One leucine on a helix of the target, a bacterial DUF7668 domain-containing protein, lay where the heavy-chain CDR loops of the starting antibody Fv converged. Around it, the site mixed nonpolar side chains with aspartates and tyrosines. All structures and binding effects described here were computed, so experiments might show something different.

Target sequence: MDLELSTFIPIIKEMVYHISIDDYASIERKGQNGDILVEDLAYVIHLYPYTIIPLPDEAFDLAESYFIEEKKSLDVYIPFWTKEEGRSDLMLALSCYINDGAEEVIIYDVYIP

Starting design: VH: EVQLVQSGAEVKKPGSSVKVSCKASGYTFHHYLIHWVRQAPGQGLEWIGEIHPGKVESKYNQKFKDRATLTVDKSTSTAYMELSSLRSEDTAVYYCAREGLSLLFRGLDVWGQGTLVTVSS VL: DIQMTQSPSSVSASVGDRVTITCKASQSISYYLAWYQQKPGKSPKLLIYKANRLASGVPSRFSDSGSGTDFTLTISSLQPEDFATYFCQQYRRYPLTFGGGTKVEIK

The predicted pose of the binder on its target:
Amino acid sequence: MDLELSTFIPIIKEMVYHISIDDYASIERKGQNGDILVEDLAYVIHLYPYTIIPLPDEAFDLAESYFIEEKKSLDVYIPFWTKEEGRSDLMLALSCYINDGAEEVIIYDVYIP
Amino acid sequence: EVQLVQSGAEVKKPGSSVKVSCKASGYTFHHYLIHWVRQAPGQGLEWIGEIHPGKVESKYNQKFKDRATLTVDKSTSTAYMELSSLRSEDTAVYYCAREGLSLLFRGLDVWGQGTLVTVSS
Amino acid sequence: DIQMTQSPSSVSASVGDRVTITCKASQSISYYLAWYQQKPGKSPKLLIYKANRLASGVPSRFSDSGSGTDFTLTISSLQPEDFATYFCQQYRRYPLTFGGGTKVEIK
């Protein structure tokens, strides 16, 4: 069964909005950090020298997605955007899936390629 | 190819200063921390400090805080470590190293080739 | 400062041997430990980060275990290219500190 990126866009936008306002508590409450400590997520975001902003709609044109059959998930790679540079080289790596009819998005990496 | 290339070996007298350069290539210089680490002959590794080239913020090992100065030149993608009031025990190979930026991978993933600094009278 | 104590300081081993190296932190560093390999005349090379994750291109014969204060690097079957000095490093607290090193030598 194929998963579509469009199904997860609203959740990804909300997630990045929370990151952009340093609201890691909302990410943790929703379980979106998965196995990652939210303190580590905050550290990497703050180490990056520029200001993360909410994703513009055009950001999703740059997203790459890959369906992973054995996980029944869509792996999504999308650049963060910053106030200073627009599109950044800081990447958000996500695992997106449907669990009991609910869309879920889990962060598994934030990195510079 | 991600590389850190350091300046050549130096021979210095006690009481003088040395400035070692570390030129980065193959990546966006101002997005990654640069660390400085030294290794005296026959001894282990000792952390001197780090600098964030984008924020121009430094942290130092307390042992070196009064003598070491870390700087960057973003226009040339080059980091510098200056060590003053040199003593014979400062004789060592000085390395620059990049800290990888990833939730899954953090460590000194790229090292310069090292710069031997010999302090002798 | 967190002191990192490595043992042994050296080991003589033959190709094919299992080699274990221990690293002990003076206080808990959780899993914030890295291992480096350094060959004579070369800069250190990252092997393992975040205790139990291999760096890119590192052979699977390298592994580590532990958390908190006690860590072990294992080479399951020593190869000729593995004769080197190995360092642990904590990155939990400033200043960053390294173990004293373990030299793995050919027997």

Residues were numbered sequentially along each chain, not by an antibody scheme, which made that leucine target L47. VH and VL mark the antibody's residues. Each candidate was built on, and compared with, the working design, meaning the best one up to that point.

## Candidate 1: VH Y32D and R106I

VH Y32D replaced a CDR-H1 tyrosine that rested against target I112. VH R106I replaced a CDR-H3 arginine that formed a salt bridge with target D40 and lay against target Y43. Predicted affinity diminished greatly versus the working design.

The variant could not be placed reliably on the target. Losing the salt bridge and putting a carboxylate beside a nonpolar side chain were both plausible costs, but their effects could not be separated.

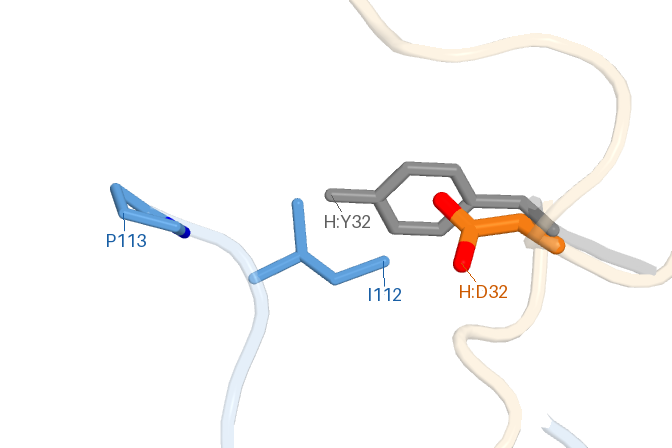
VH Y32D laid onto the earlier design's pose near target I112 and P113, with the old side chain in gray, the new one in orange and target residues in blue. Only one of the repeated predictions is pictured each time, with dashes for its possible hydrogen bonds; a bond that most other predictions lack is treated as absent in the text.

## Candidate 2: VH T28I and L103F

VH T28I changed a CDR-H1 residue that only grazed target D89. VH L103F changed a CDR-H3 leucine nestled among target I36, D40, L41, V44, D109 and V110, with its backbone hydrogen-bonded to the last two. Modelled with the target, the variant seemed a much weaker binder.

No dependable binding geometry emerged. The enclosed leucine was the likelier sensitive spot, although this pair alone could not establish that.

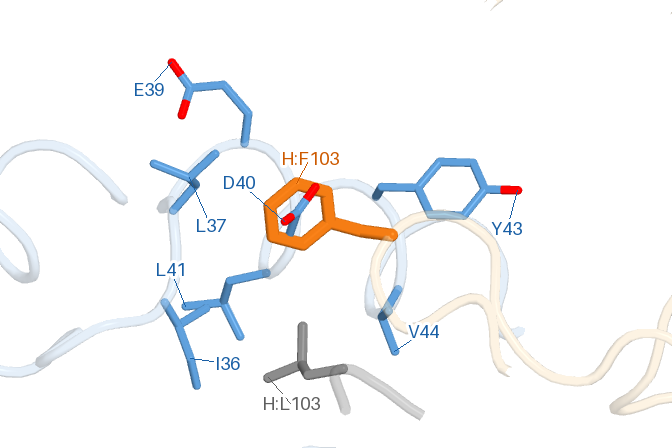
VH L103F laid onto the earlier design's pose, among target residues including I36, D40, L41 and V44.

## Candidate 3: VH L104Y and VL Y31E

VH L104Y enlarged a CDR-H3 residue touching target D109, while VL Y31E altered a CDR-L1 residue with no consistent target contact. The variant showed sharply reduced binding in the prediction.

Its contacts were uncertain. The new ring may have fitted poorly, or the added negative charge may have been unwelcome near an acidic surface.

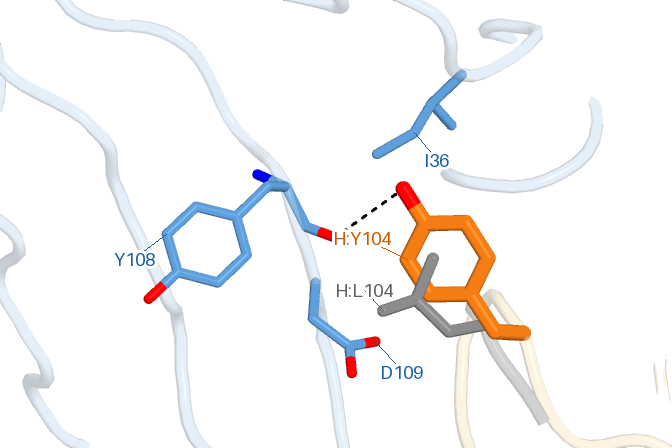
VH L104Y beside target I36, Y108 and D109.

## Candidate 4: VH S102I

VH S102I replaced a CDR-H3 serine that hydrogen-bonded to target D109 and leaned on target Y111. With this replacement, predicted affinity fell steeply.

The modelled complex was too uncertain to inspect. Isoleucine lacked the hydroxyl and added a branched side chain between residues whose backbones bonded to the target, so either lost polarity or crowding could have been responsible.

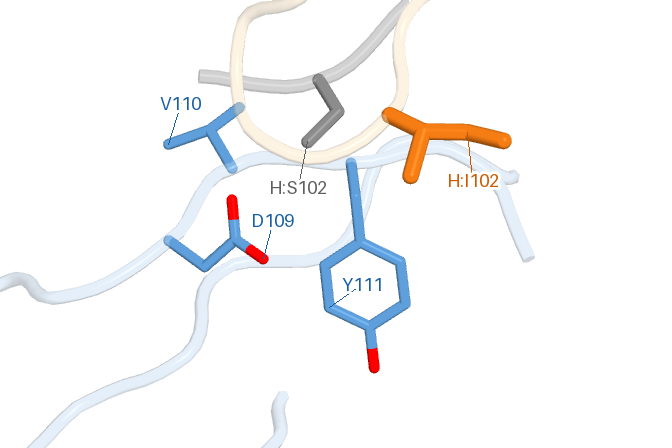
VH S102I beside target D109, V110 and Y111.

## Candidate 5: VH L103F

VH L103F now came alone, at the leucine seated between the target's helix, around V44, and its strand, around V110. Computed affinity was greatly diminished relative to the working design.

This replacement was therefore enough to cause a large loss without VH T28I. There was no reliable structure to show why, but the pocket probably lacked room for a rigid aromatic ring.

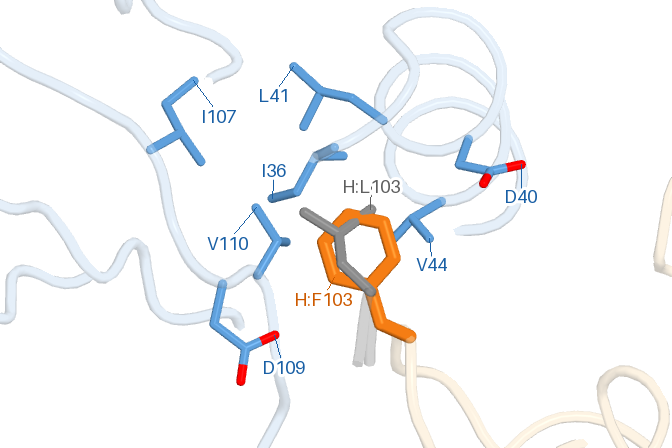
VH L103F among target I36, D40, L41, V44, I107, D109 and V110.

## Candidate 6: VH H31G and L104W

VH H31G removed a CDR-H1 side chain that touched target Y48, P49 and I112 and hydrogen-bonded to target D89. VH L104W put tryptophan where leucine had met target D109. In the model, this variant appeared to be a weaker binder.

Its placement remained unresolved. Glycine could not supply the histidine's side-chain contacts, and tryptophan may have been too bulky, so either could have contributed.

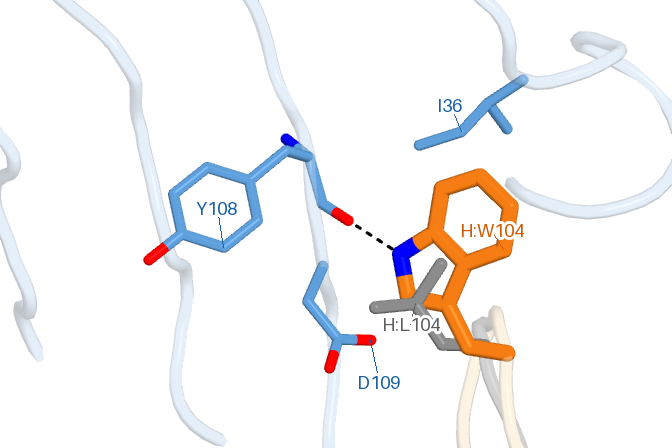
VH L104W near target I36, Y108 and D109.

## Candidate 7: VH H30N and G54L

VH H30N changed a CDR-H1 histidine that lay against target Y50 and hydrogen-bonded to it. VH G54L added a side chain where CDR-H2 just brushed target P49. The variant showed much poorer predicted binding.

No trustworthy contacts could be read. Asparagine may have covered the tyrosine less well, or leucine may have strained a turn suited to glycine.

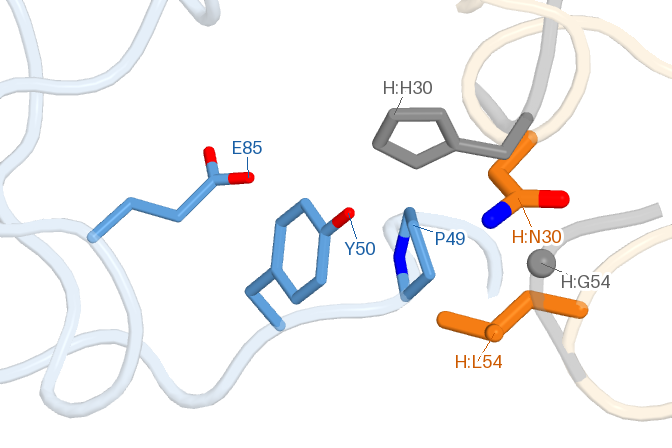
VH H30N and G54L with target P49, Y50 and E85.

## Candidate 8: VH L33F

VH L33F replaced the CDR-H1 leucine that sat against target L47. With phenylalanine there, expected affinity dropped a long way.

The model settled on no clear arrangement. Since both side chains were nonpolar, size or shape was the likely problem.

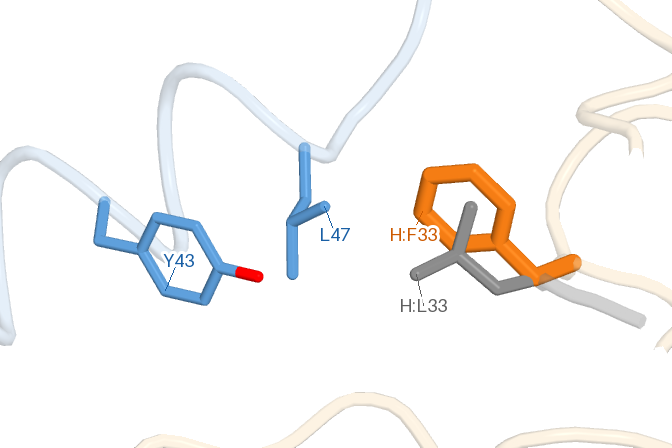
VH L33F next to target Y43 and L47.

## Candidate 9: VL K50H

VL K50H changed a CDR-L2 lysine that had no lasting contact with the target. Predicted affinity diminished against the working design, which was still the starting sequence.

Direct contacts did not explain this, and the variant's position was uncertain. One possibility was that the lysine's positive charge had attracted the acidic target from a distance.

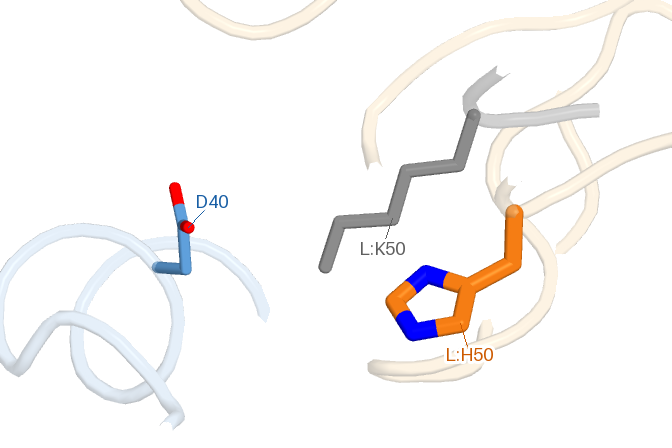
VL K50H with target D40.

## Candidate 10: VH L103I

VH L103I exchanged leucine for its isomer in the pocket lined by target I36, D40, L41, V44, D109 and V110. Modelled in complex, the variant seemed a stronger binder, and it became the working design.

Isoleucine kept the same neighbours and the backbone hydrogen bonds to target D109 and V110. Elsewhere, VH E99 gained a hydrogen bond to target Y43. Moving the branch closer to the backbone may have improved the fit or favored an extended conformation, without the extra volume of phenylalanine.

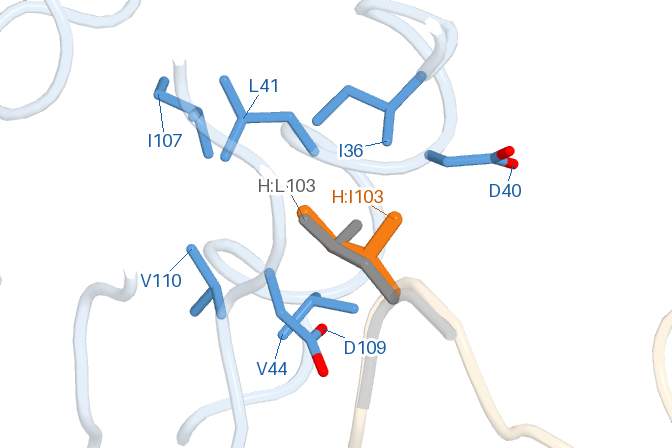
VH L103I among target I36, D40, L41, V44, I107, D109 and V110.

## Candidate 11: VH L33W

VH L33W introduced tryptophan in place of the CDR-H1 leucine touching target L47. The variant showed heavily reduced binding in the model.

It had no well-defined placement. As with phenylalanine, a large ring probably could not fit where VH H52 and VH L101 also gathered around target L47.

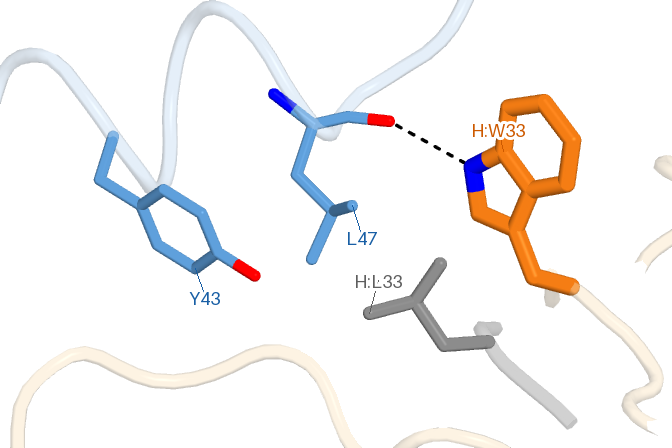
VH L33W next to target Y43 and L47.

## Candidate 12: VH L33F

VH L33F again replaced the leucine facing target L47, this time in a design carrying VH I103. With it, predicted affinity fell sharply.

The complex was once more poorly defined. The change in CDR-H3 had apparently done nothing to make room for an aromatic residue here.

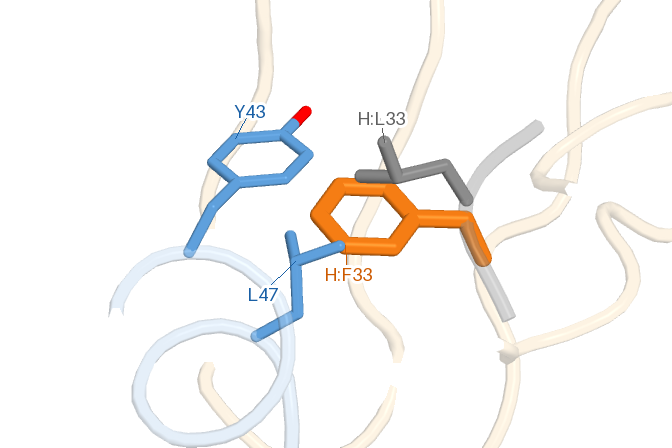
VH L33F shown with target Y43 and L47.

## Candidate 13: VH H31Y

VH H31Y replaced the CDR-H1 histidine that met target Y48, P49 and I112 and hydrogen-bonded to target D89. Predicted affinity improved greatly over the working design, and the replacement was carried forward.

Tyrosine preserved those contacts, also pressed against target D89, and added a hydrogen bond to target E85. Its longer reach probably let the hydroxyl serve the acidic loop residues while the ring stayed against the nonpolar ones.

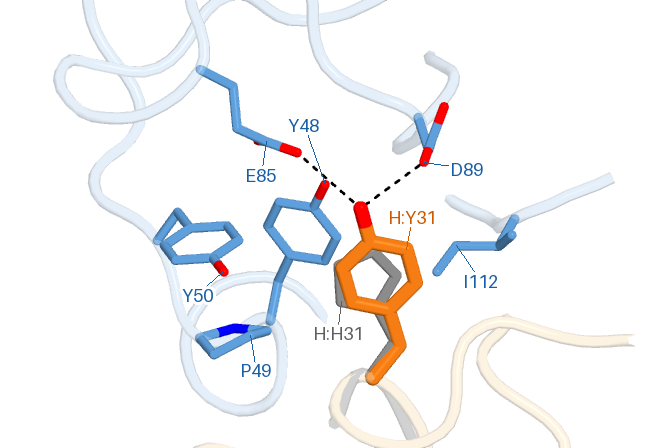
VH H31Y among target Y48, P49, Y50, E85, D89 and I112.

## Candidate 14: VL Y32M

VL Y32M replaced a CDR-L1 tyrosine that touched target D40 and hydrogen-bonded to it. The modelled variant seemed about the same as a binder, and the working design kept its tyrosine.

Methionine made only glancing contact with target D40. The lost hydrogen bond apparently mattered little, perhaps because that aspartate also had VH R106 as a partner.

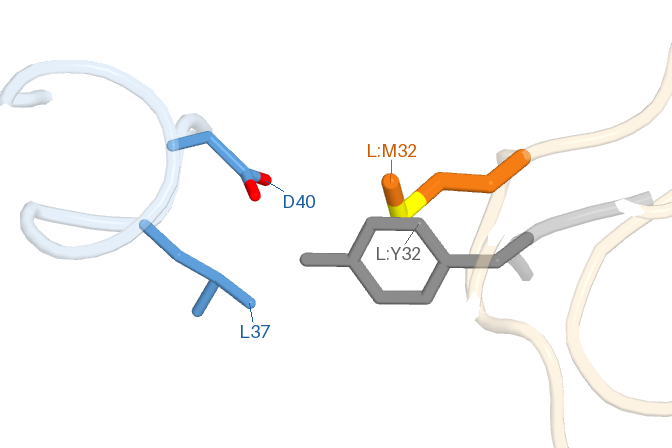
VL Y32M beside target L37 and D40.

## Candidate 15: VH H52D

VH H52D changed a CDR-H2 histidine that rested on target L47 and P49 and hydrogen-bonded to the backbone of the former. The variant showed far weaker predicted binding.

Aspartate scarcely reached target L47, and the hydrogen bond and proline contact disappeared. It was probably too short to cover this surface and, when charged, could not donate a hydrogen bond to a backbone carbonyl.

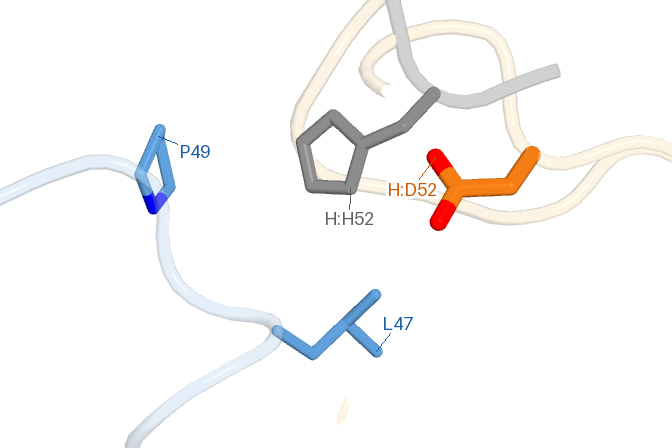
VH H52D beside target L47 and P49.

## Candidate 16: VH L101F and F105L

VH L101F enlarged a CDR-H3 leucine that contacted target V44, L47 and I112, bonding backbone to backbone with the last. VH F105L changed a residue in the same loop with no regular target contact. With both, predicted affinity rose, and the pair entered the working design.

VH F101 kept the leucine's contacts and also reached target Y48 and L90, while VH L105 still had no steady partner. VH Y31 gained a hydrogen bond to target Y48, and VH S102 lost its bond to target D109. Fuller nonpolar packing by VH F101 was a plausible explanation, but neither replacement was tested alone.

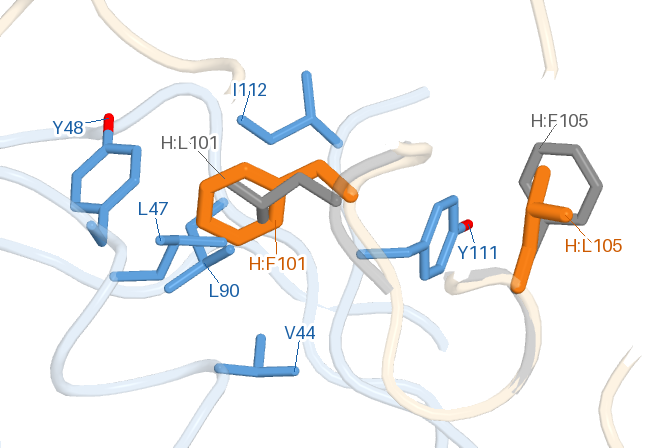
VH L101F and F105L with target V44, L47, Y48, L90, Y111 and I112.

## The resulting design

The best design overall carried VH H31Y, L101F, L103I and F105L, with VL unchanged. It was predicted to bind far better than the start, and its interface was modelled with confidence.

Final design: VH: EVQLVQSGAEVKKPGSSVKVSCKASGYTFHYYLIHWVRQAPGQGLEWIGEIHPGKVESKYNQKFKDRATLTVDKSTSTAYMELSSLRSEDTAVYYCAREGFSILLRGLDVWGQGTLVTVSS VL: DIQMTQSPSSVSASVGDRVTITCKASQSISYYLAWYQQKPGKSPKLLIYKANRLASGVPSRFSDSGSGTDFTLTISSLQPEDFATYFCQQYRRYPLTFGGGTKVEIK

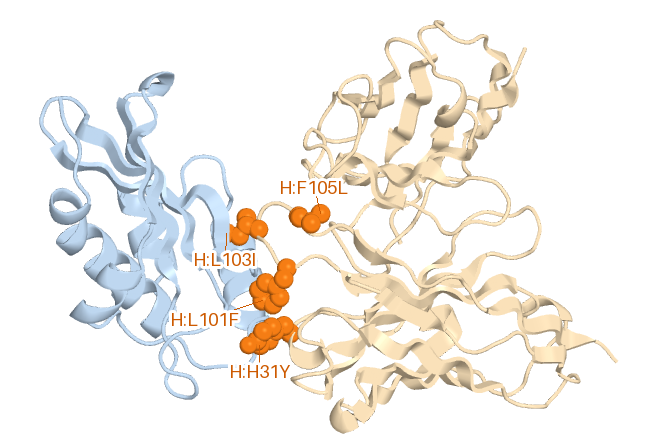
The whole final complex, with the target in pale blue, the binder in pale orange and the side chains that differ from the start as orange spheres.

The predictions favored a CDR-H3 that hydrogen-bonded through its backbone to target D109, V110 and I112 while filling the nonpolar space beside the target's helix. At VH 103 that meant an aliphatic side chain, with isoleucine preferred to leucine. VH 101 accommodated phenylalanine, at least alongside VH L105.

Around that core, they favored tyrosine at VH 31 to reach target E85 and D89, leucine at VH 33 and histidine at VH 52 against target L47, and the small serine at VH 102. The serine's hydrogen bond was absent from the best design, so its size may have mattered more. VH R106 and VL R92 offered positive charges to target D40 and E39, respectively, though neither was tested alone. VL 32 tolerated methionine.

The clearest things to avoid were aromatic rings at VH 33 and VH 103, isoleucine at VH 102, aspartate at VH 52 and, less severely, histidine at VL 50. Aromatic residues at VH 104 and acidic ones at VH 32 or VL 31 were also suspect, but only on the evidence of paired replacements.